A binder for this Thermoprotei phosphatase faces a mixed surface, where hydrophobic side chains lie among lysines, acidic residues and polar backbone groups. The chemical problem is to cover the oily parts without taking water away from polar groups that find no new partner.

Target sequence: MAEKWRLYAFDFDGTLVDNYSSLPNVWKKIGESLGLKKKDLELFVKYVLGENDIGKWTRNALAKIGRKNLILMKNCNNSLLENRVSRTIILPCAKEILEKLKIKAISLPAYHAPMGIRSMKRRRIVHSGLSLYFNDIIVAGEDVSSKSEAMDVLARKYNYSRKSCVLIDDKPVPINEVSMSGFSTIKIDST

Starting minibinder, 65 residues: MDEDLSPEEVLELLLRFARARRRYFLRVYREMKSEDGRYEFFDEYARVMKDMFGGSGDLIRFRRR

Predicted complex (target, then binder):
Amino acid sequence: MAEKWRLYAFDFDGTLVDNYSSLPNVWKKIGESLGLKKKDLELFVKYVLGENDIGKWTRNALAKIGRKNLILMKNCNNSLLENRVSRTIILPCAKEILEKLKIKAISLPAYHAPMGIRSMKRRRIVHSGLSLYFNDIIVAGEDVSSKSEAMDVLARKYNYSRKSCVLIDDKPVPINEVSMSGFSTIKIDST
Amino acid sequence: MDEDLSPEEVLELLLRFARARRRYFLRVYREMKSEDGRYEFFDEYARVMKDMFGGSGDLIRFRRR
């Protein structure tokens, strides 16, 4: 085999952990804590799950059901953080893979696409217990603007060729972006 | 000194991981569908999961030769 892989950058959500399957129940609990019941609660959860404007999930969902007066957005975001941290499920065999890849000078960054509150992503990685497997944690939207930029930072830090740095990710856009920049990529599909 | 894994060995480990990961998400998806009528808006969640994990049907995809 001609090419040697030196650095393995992993995406977090959807790749190493499941932090999505609990979201309906997390948002249901938040809605209940706001006093929402029956139809209002169902609509709240529906609208928040469909909301693309991260950071305004609760505000926009409450506005859509005519309950904007219930906005305690900081408290709702804090509750989301605590529930996501406590309900992050490490996927089967994830630790086993990470153990085998970090034996030497291999750097295993936990790499995130922007989602949620910026500092929350680092806290979720640390509280998951997976941070112990990584030399570097680079969060898109905090440290760099893109996963391609994160891969460049890592390659330069360790003086590795782009082809020896591998992104493992379940999402097609980051995979295409990073691959077009000359890095190695492995896309993991669920279906 | 400890052995570095070859790309082929890494791909084999990732394929095993991807199979376990796929089984996990399929189980979660089926469990959520069996509770339909309880949370009708879970259709939107199922769409998000499909879009997020959707693909050509390949279990993993790596750069072709």

All structures here are computed, and every effect on binding is a prediction drawn from them, not a measurement. Swaps are always in the binder, and each design is built on and compared with the running best.

## Threonine at 11

L to T at position 11 leaves predicted binding about the same. The leucine, in helix 1, rests against target W5 and I186, whereas the smaller threonine only grazes them, and the binder shifts. The starting design remains the running best.

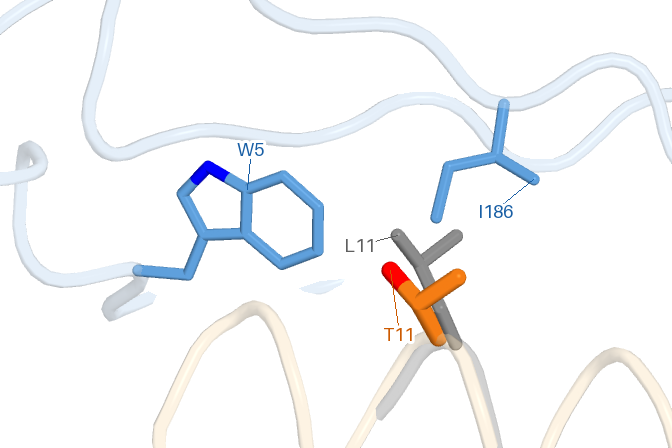
L to T at position 11 beside target W5 and I186, with the old side chain gray, the new one orange and target residues blue. These views use one predicted model apiece and draw its polar contacts as dashes; the description keeps to bonds found in a majority of the models.

## Phenylalanine at 11

L to F at position 11 also comes out level in the prediction. The ring finds no lasting contact, and the binder again shifts, gaining contacts elsewhere. Leucine stays, though its contacts appear dispensable.

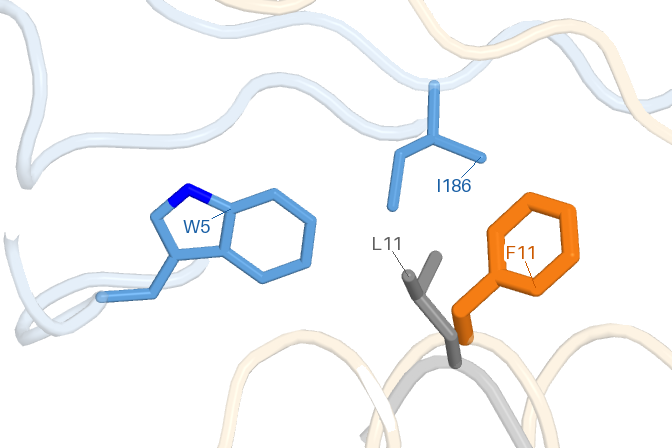
L to F at position 11, with target W5 and I186.

## Positions 10 and 13

V to S at position 10 with L to K at position 13 brings a large predicted loss. In helix 1, V10 covers target W5 and Y8, and L13 meets target I97 and K100. After the swaps, the binder cannot be placed reliably. Losing hydrophobic cover and bringing a positive charge near K100 are plausible causes, but their effects cannot be separated. Neither swap is kept.

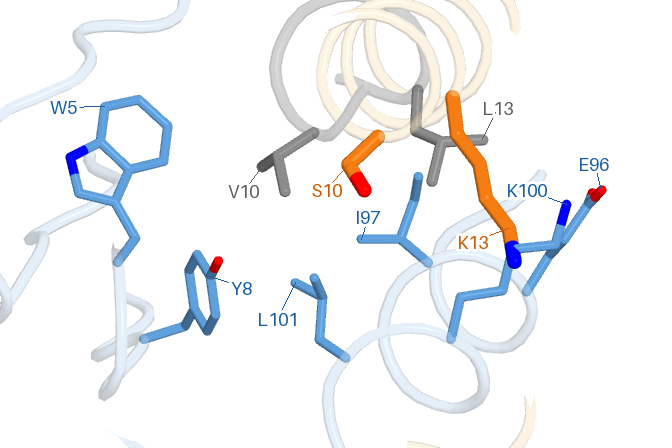
V to S at position 10 and L to K at position 13, overlaid on the earlier pose near target W5, Y8, I97 and K100.

## Positions 14 and 45

With L to Y at position 14 and Y to I at position 45, the design is far less likely to bind, by the model. Binder L14 sits among target I97, I168 and I186, while Y45, in helix 2, touches target Y20. The new design has no dependable placement and is dropped. A hydroxyl may be costly to bury among isoleucines, though removing the ring at 45 could also matter.

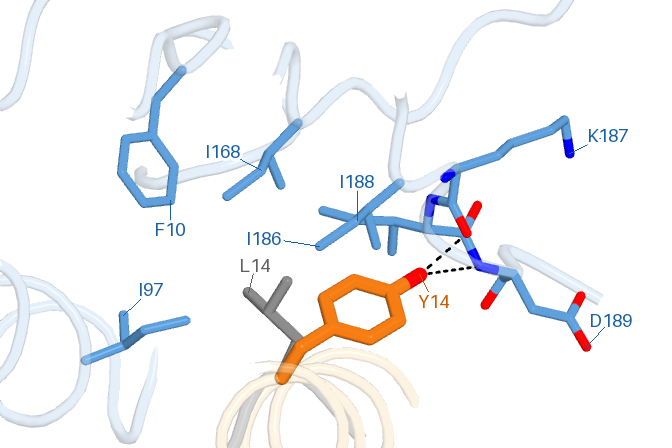
L to Y at position 14 among target F10, I97, I168 and I186.

## Positions 7 and 17

P to I at position 7 with F to Y at position 17 comes out ahead in the prediction. Where proline touches target W5, isoleucine also reaches E3 and K4. Further along helix 1, tyrosine keeps the ring's contacts with target C93, A94, I97 and I188, gives up L91 and P92, and hydrogen-bonds to the target backbone at T15. Broader packing, a satisfied hydroxyl or both may account for the gain. This becomes the running best.

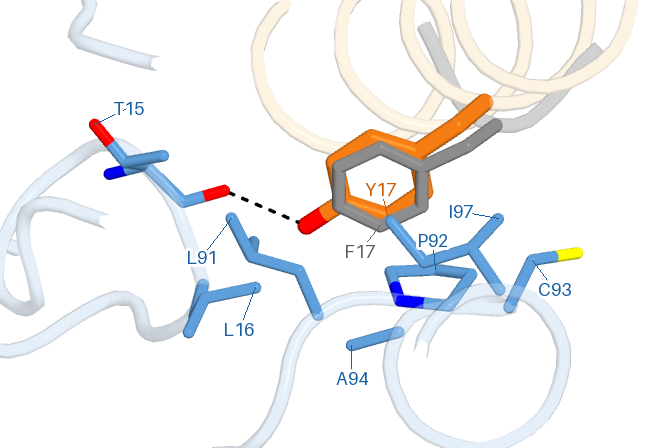
F to Y at position 17, with target T15, C93, A94 and I97.

## Positions 14, 25 and 59

L to F at position 14, F to I at position 25 and L to Q at position 59 together make little predicted difference. L14 now touches only target I186, and phenylalanine adds F10, I97, L101, I168 and I188. However, position 25 loses target D18 and L91, and loop position 59 loses its backbone hydrogen bond to target D189. Gains and losses may cancel, and none of the swaps is kept.

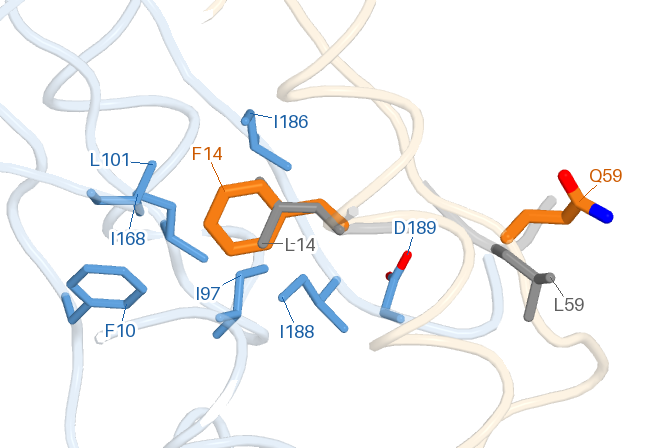
L to F at position 14 and L to Q at position 59, with target F10, I97, I186 and D189.

## Arginine at 18

A to R at position 18 is expected neither to help nor to hurt. The helix 1 alanine scarcely reaches target I188, while arginine lies against I188 and D189. The binder shifts and loses the backbone bond from its L59 to target D189, perhaps offsetting the new contact. Alanine stays.

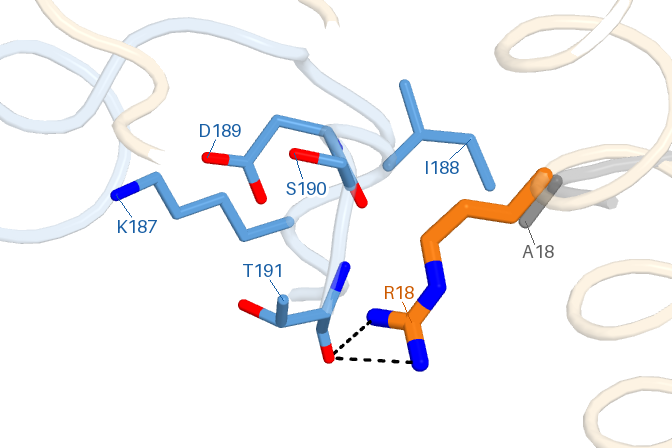
A to R at position 18 near target I188 and D189.

## Positions 7, 47 and 48

Combining I to W at position 7, R to W at position 47 and V to T at position 48 is expected to give a much weaker binder. W7 keeps target W5 but loses E3 and K4, and binder D4 loses its backbone hydrogen bond to K4. In helix 2, position 47 still only brushes target P172, while T48 gains contact with target Y20. Tryptophan may be too bulky at 7, but that swap is not isolated. All three are dropped.

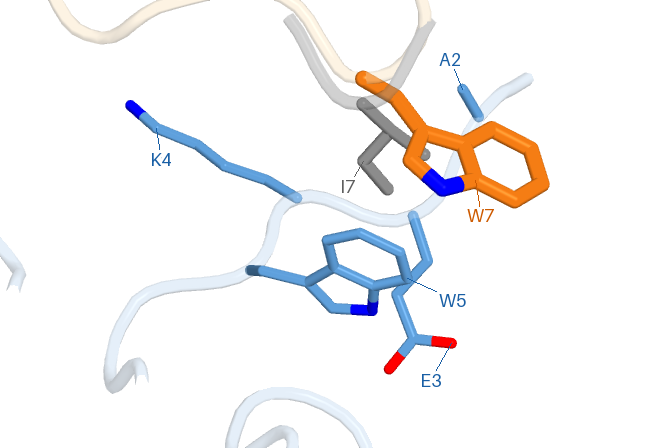
I to W at position 7 beside target E3, K4 and W5.

## Proline at 59

L to P at position 59 is neutral in the prediction. The loop's backbone hydrogen bond to target D189 survives. Proline has no amide hydrogen to donate, so its carbonyl presumably makes this bond. The running best keeps leucine.

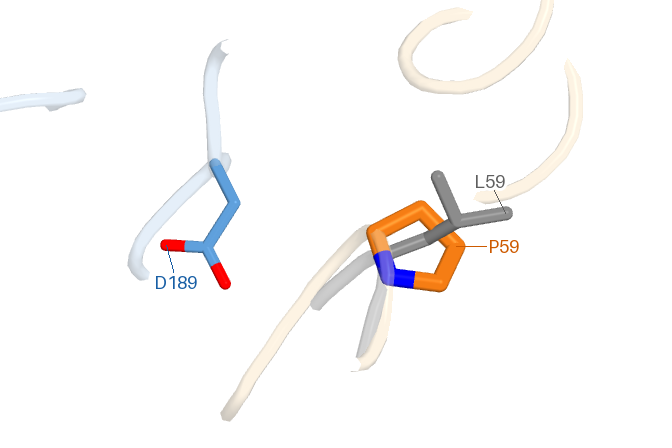
L to P at position 59 beside target D189.

## Glutamate at 61

R to E at position 61 is a predicted gain. Both residues pair the binder's strand with target K187, backbone to backbone. A negative side chain probably suits the neighboring lysine better than a positive one, although no salt bridge appears. Contacts also move elsewhere, with binder F62 trading target I186 for W5. The swap joins the running best.

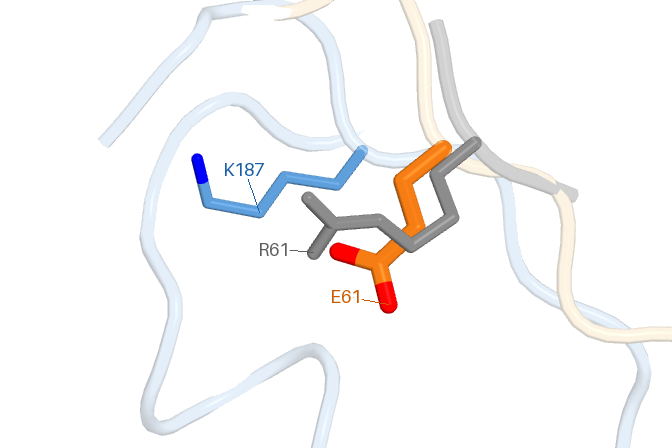
R to E at position 61 beside target K187.

## Phenylalanine at 39

Y to F at position 39 leaves the design about as likely to bind, by the model. This loop ring keeps target K28 and E42 and adds L41 and V45, while binder E40 loses a backbone hydrogen bond to E42. The hydroxyl seems unnecessary, but the swap is not carried forward.

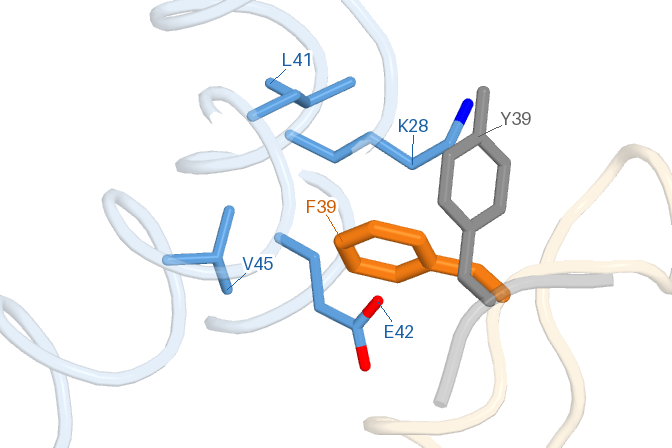
Y to F at position 39, with target K28, L41, E42 and V45.

## Positions 6, 14 and 63

S to E at position 6, L to K at position 14 and R to W at position 63 are together expected to hurt badly. Beforehand, loop residue S6 skims the target's N-terminus and L14 touches target I186. Strand residue R63 contacts target I175 and hydrogen-bonds to N176 and the T185 backbone. Afterward, no convincing arrangement emerges. A charge in the hydrophobic patch and the loss of arginine's polar contact are both plausible causes. The design is set aside.

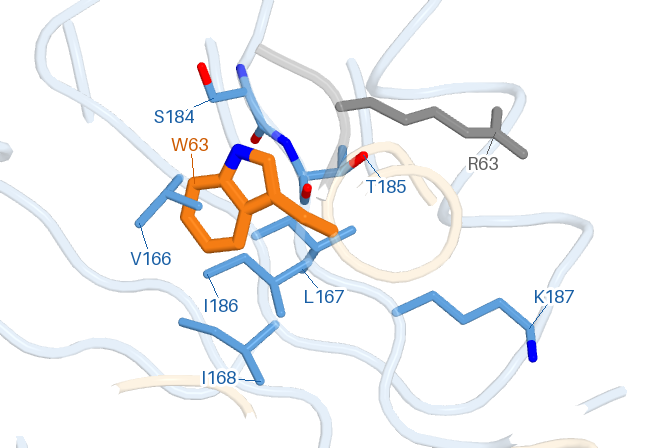
R to W at position 63, overlaid on the earlier pose near target S184, T185 and I186.

## Phenylalanine at 65

The prediction hardly moves for R to F at position 65. The terminal residue loses its hydrogen bonds to target S179 but keeps contact with G182 and F183 and its backbone bond to S184. Binder R63 picks up a bond to S179, which may compensate. Arginine stays.

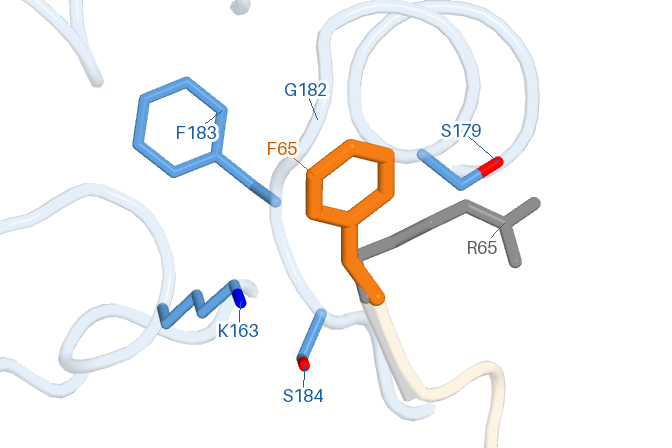
R to F at position 65, with target S179, G182, F183 and S184.

## Positions 11, 25 and 29

L to V at position 11, F to Y at position 25 and Y to F at position 29 yield a predicted tie. Position 11 trades target I186 for W5, the ring at 25 keeps target D18 and L91, and the ring at 29 adds target Y20 to S21. These conservative helix 1 swaps seem to preserve similar packing, and the running best is unchanged.

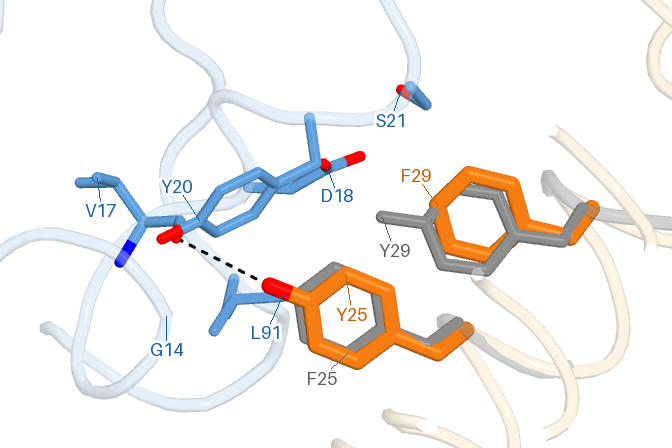
F to Y at position 25 and Y to F at position 29, with target D18, Y20, S21 and L91.

## Positions 2, 41 and 59

With D to S at position 2, F to P at position 41 and L to P at position 59, the design is expected to be a stronger binder. Position 2 has no stable contact before or after, and 59 keeps its backbone bond to target D189. P41 retains target E42 and V45 but gives up P24, K28 and K46, while binder M32 and K33 gain target P24 and N25, respectively.

Proline often suits the first turn of a helix, so it may settle helix 2 and the preceding loop. The contacts do not establish a cause, and proline at 59 alone was neutral in the earlier prediction. All three swaps are kept.

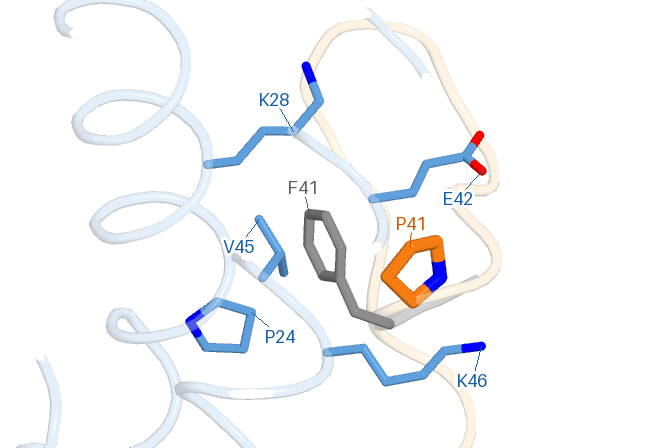
F to P at position 41, with target P24, K28, E42, V45 and K46.

## The overall best

This last design is the overall best, far ahead of the start in the prediction. It carries S2, I7, Y17, P41, P59 and E61.

Final sequence: MSEDLSIEEVLELLLRYARARRRYFLRVYREMKSEDGRYEPFDEYARVMKDMFGGSGDPIEFRRR

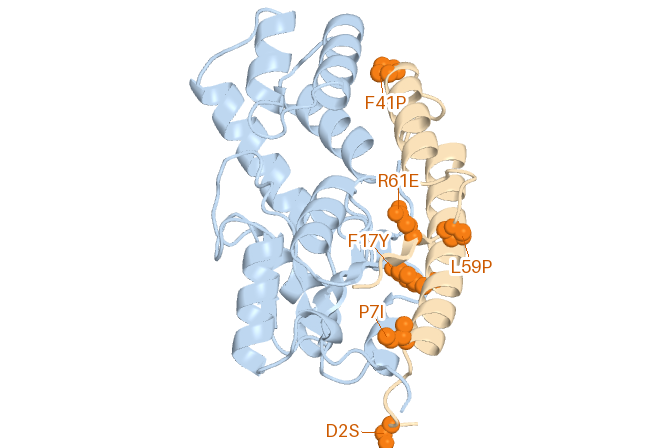
The final complex, with the target pale blue, the binder pale orange and side chains that differ from the start as orange spheres.

## What this target wants

The predictions favor a helix with a hydrophobic face: isoleucine at 7 and valine at 10 around target W5, and nonpolar residues at 13 and 14 against target I97 and I186. Further along, they favor side chains that combine packing with polar bonds. Binder Y17 bonds to the target's T15 backbone, while R21 and Y24, neither varied here, pair with target D170 and D18.

The favored design also uses backbone bonds from positions 59, 61 and 63 to target D189, K187 and T185, with glutamate preferred over arginine at 61, and it has proline at 41. Positions 11, 18, 39, 59 and 65 tolerate the swaps tried.

The predictions disfavor designs with polar residues at 10 and 13, tyrosine or lysine at 14, or tryptophan at 7 or 63. Each of these warnings comes from combined swaps, so it marks a risk without proving that any single swap is responsible.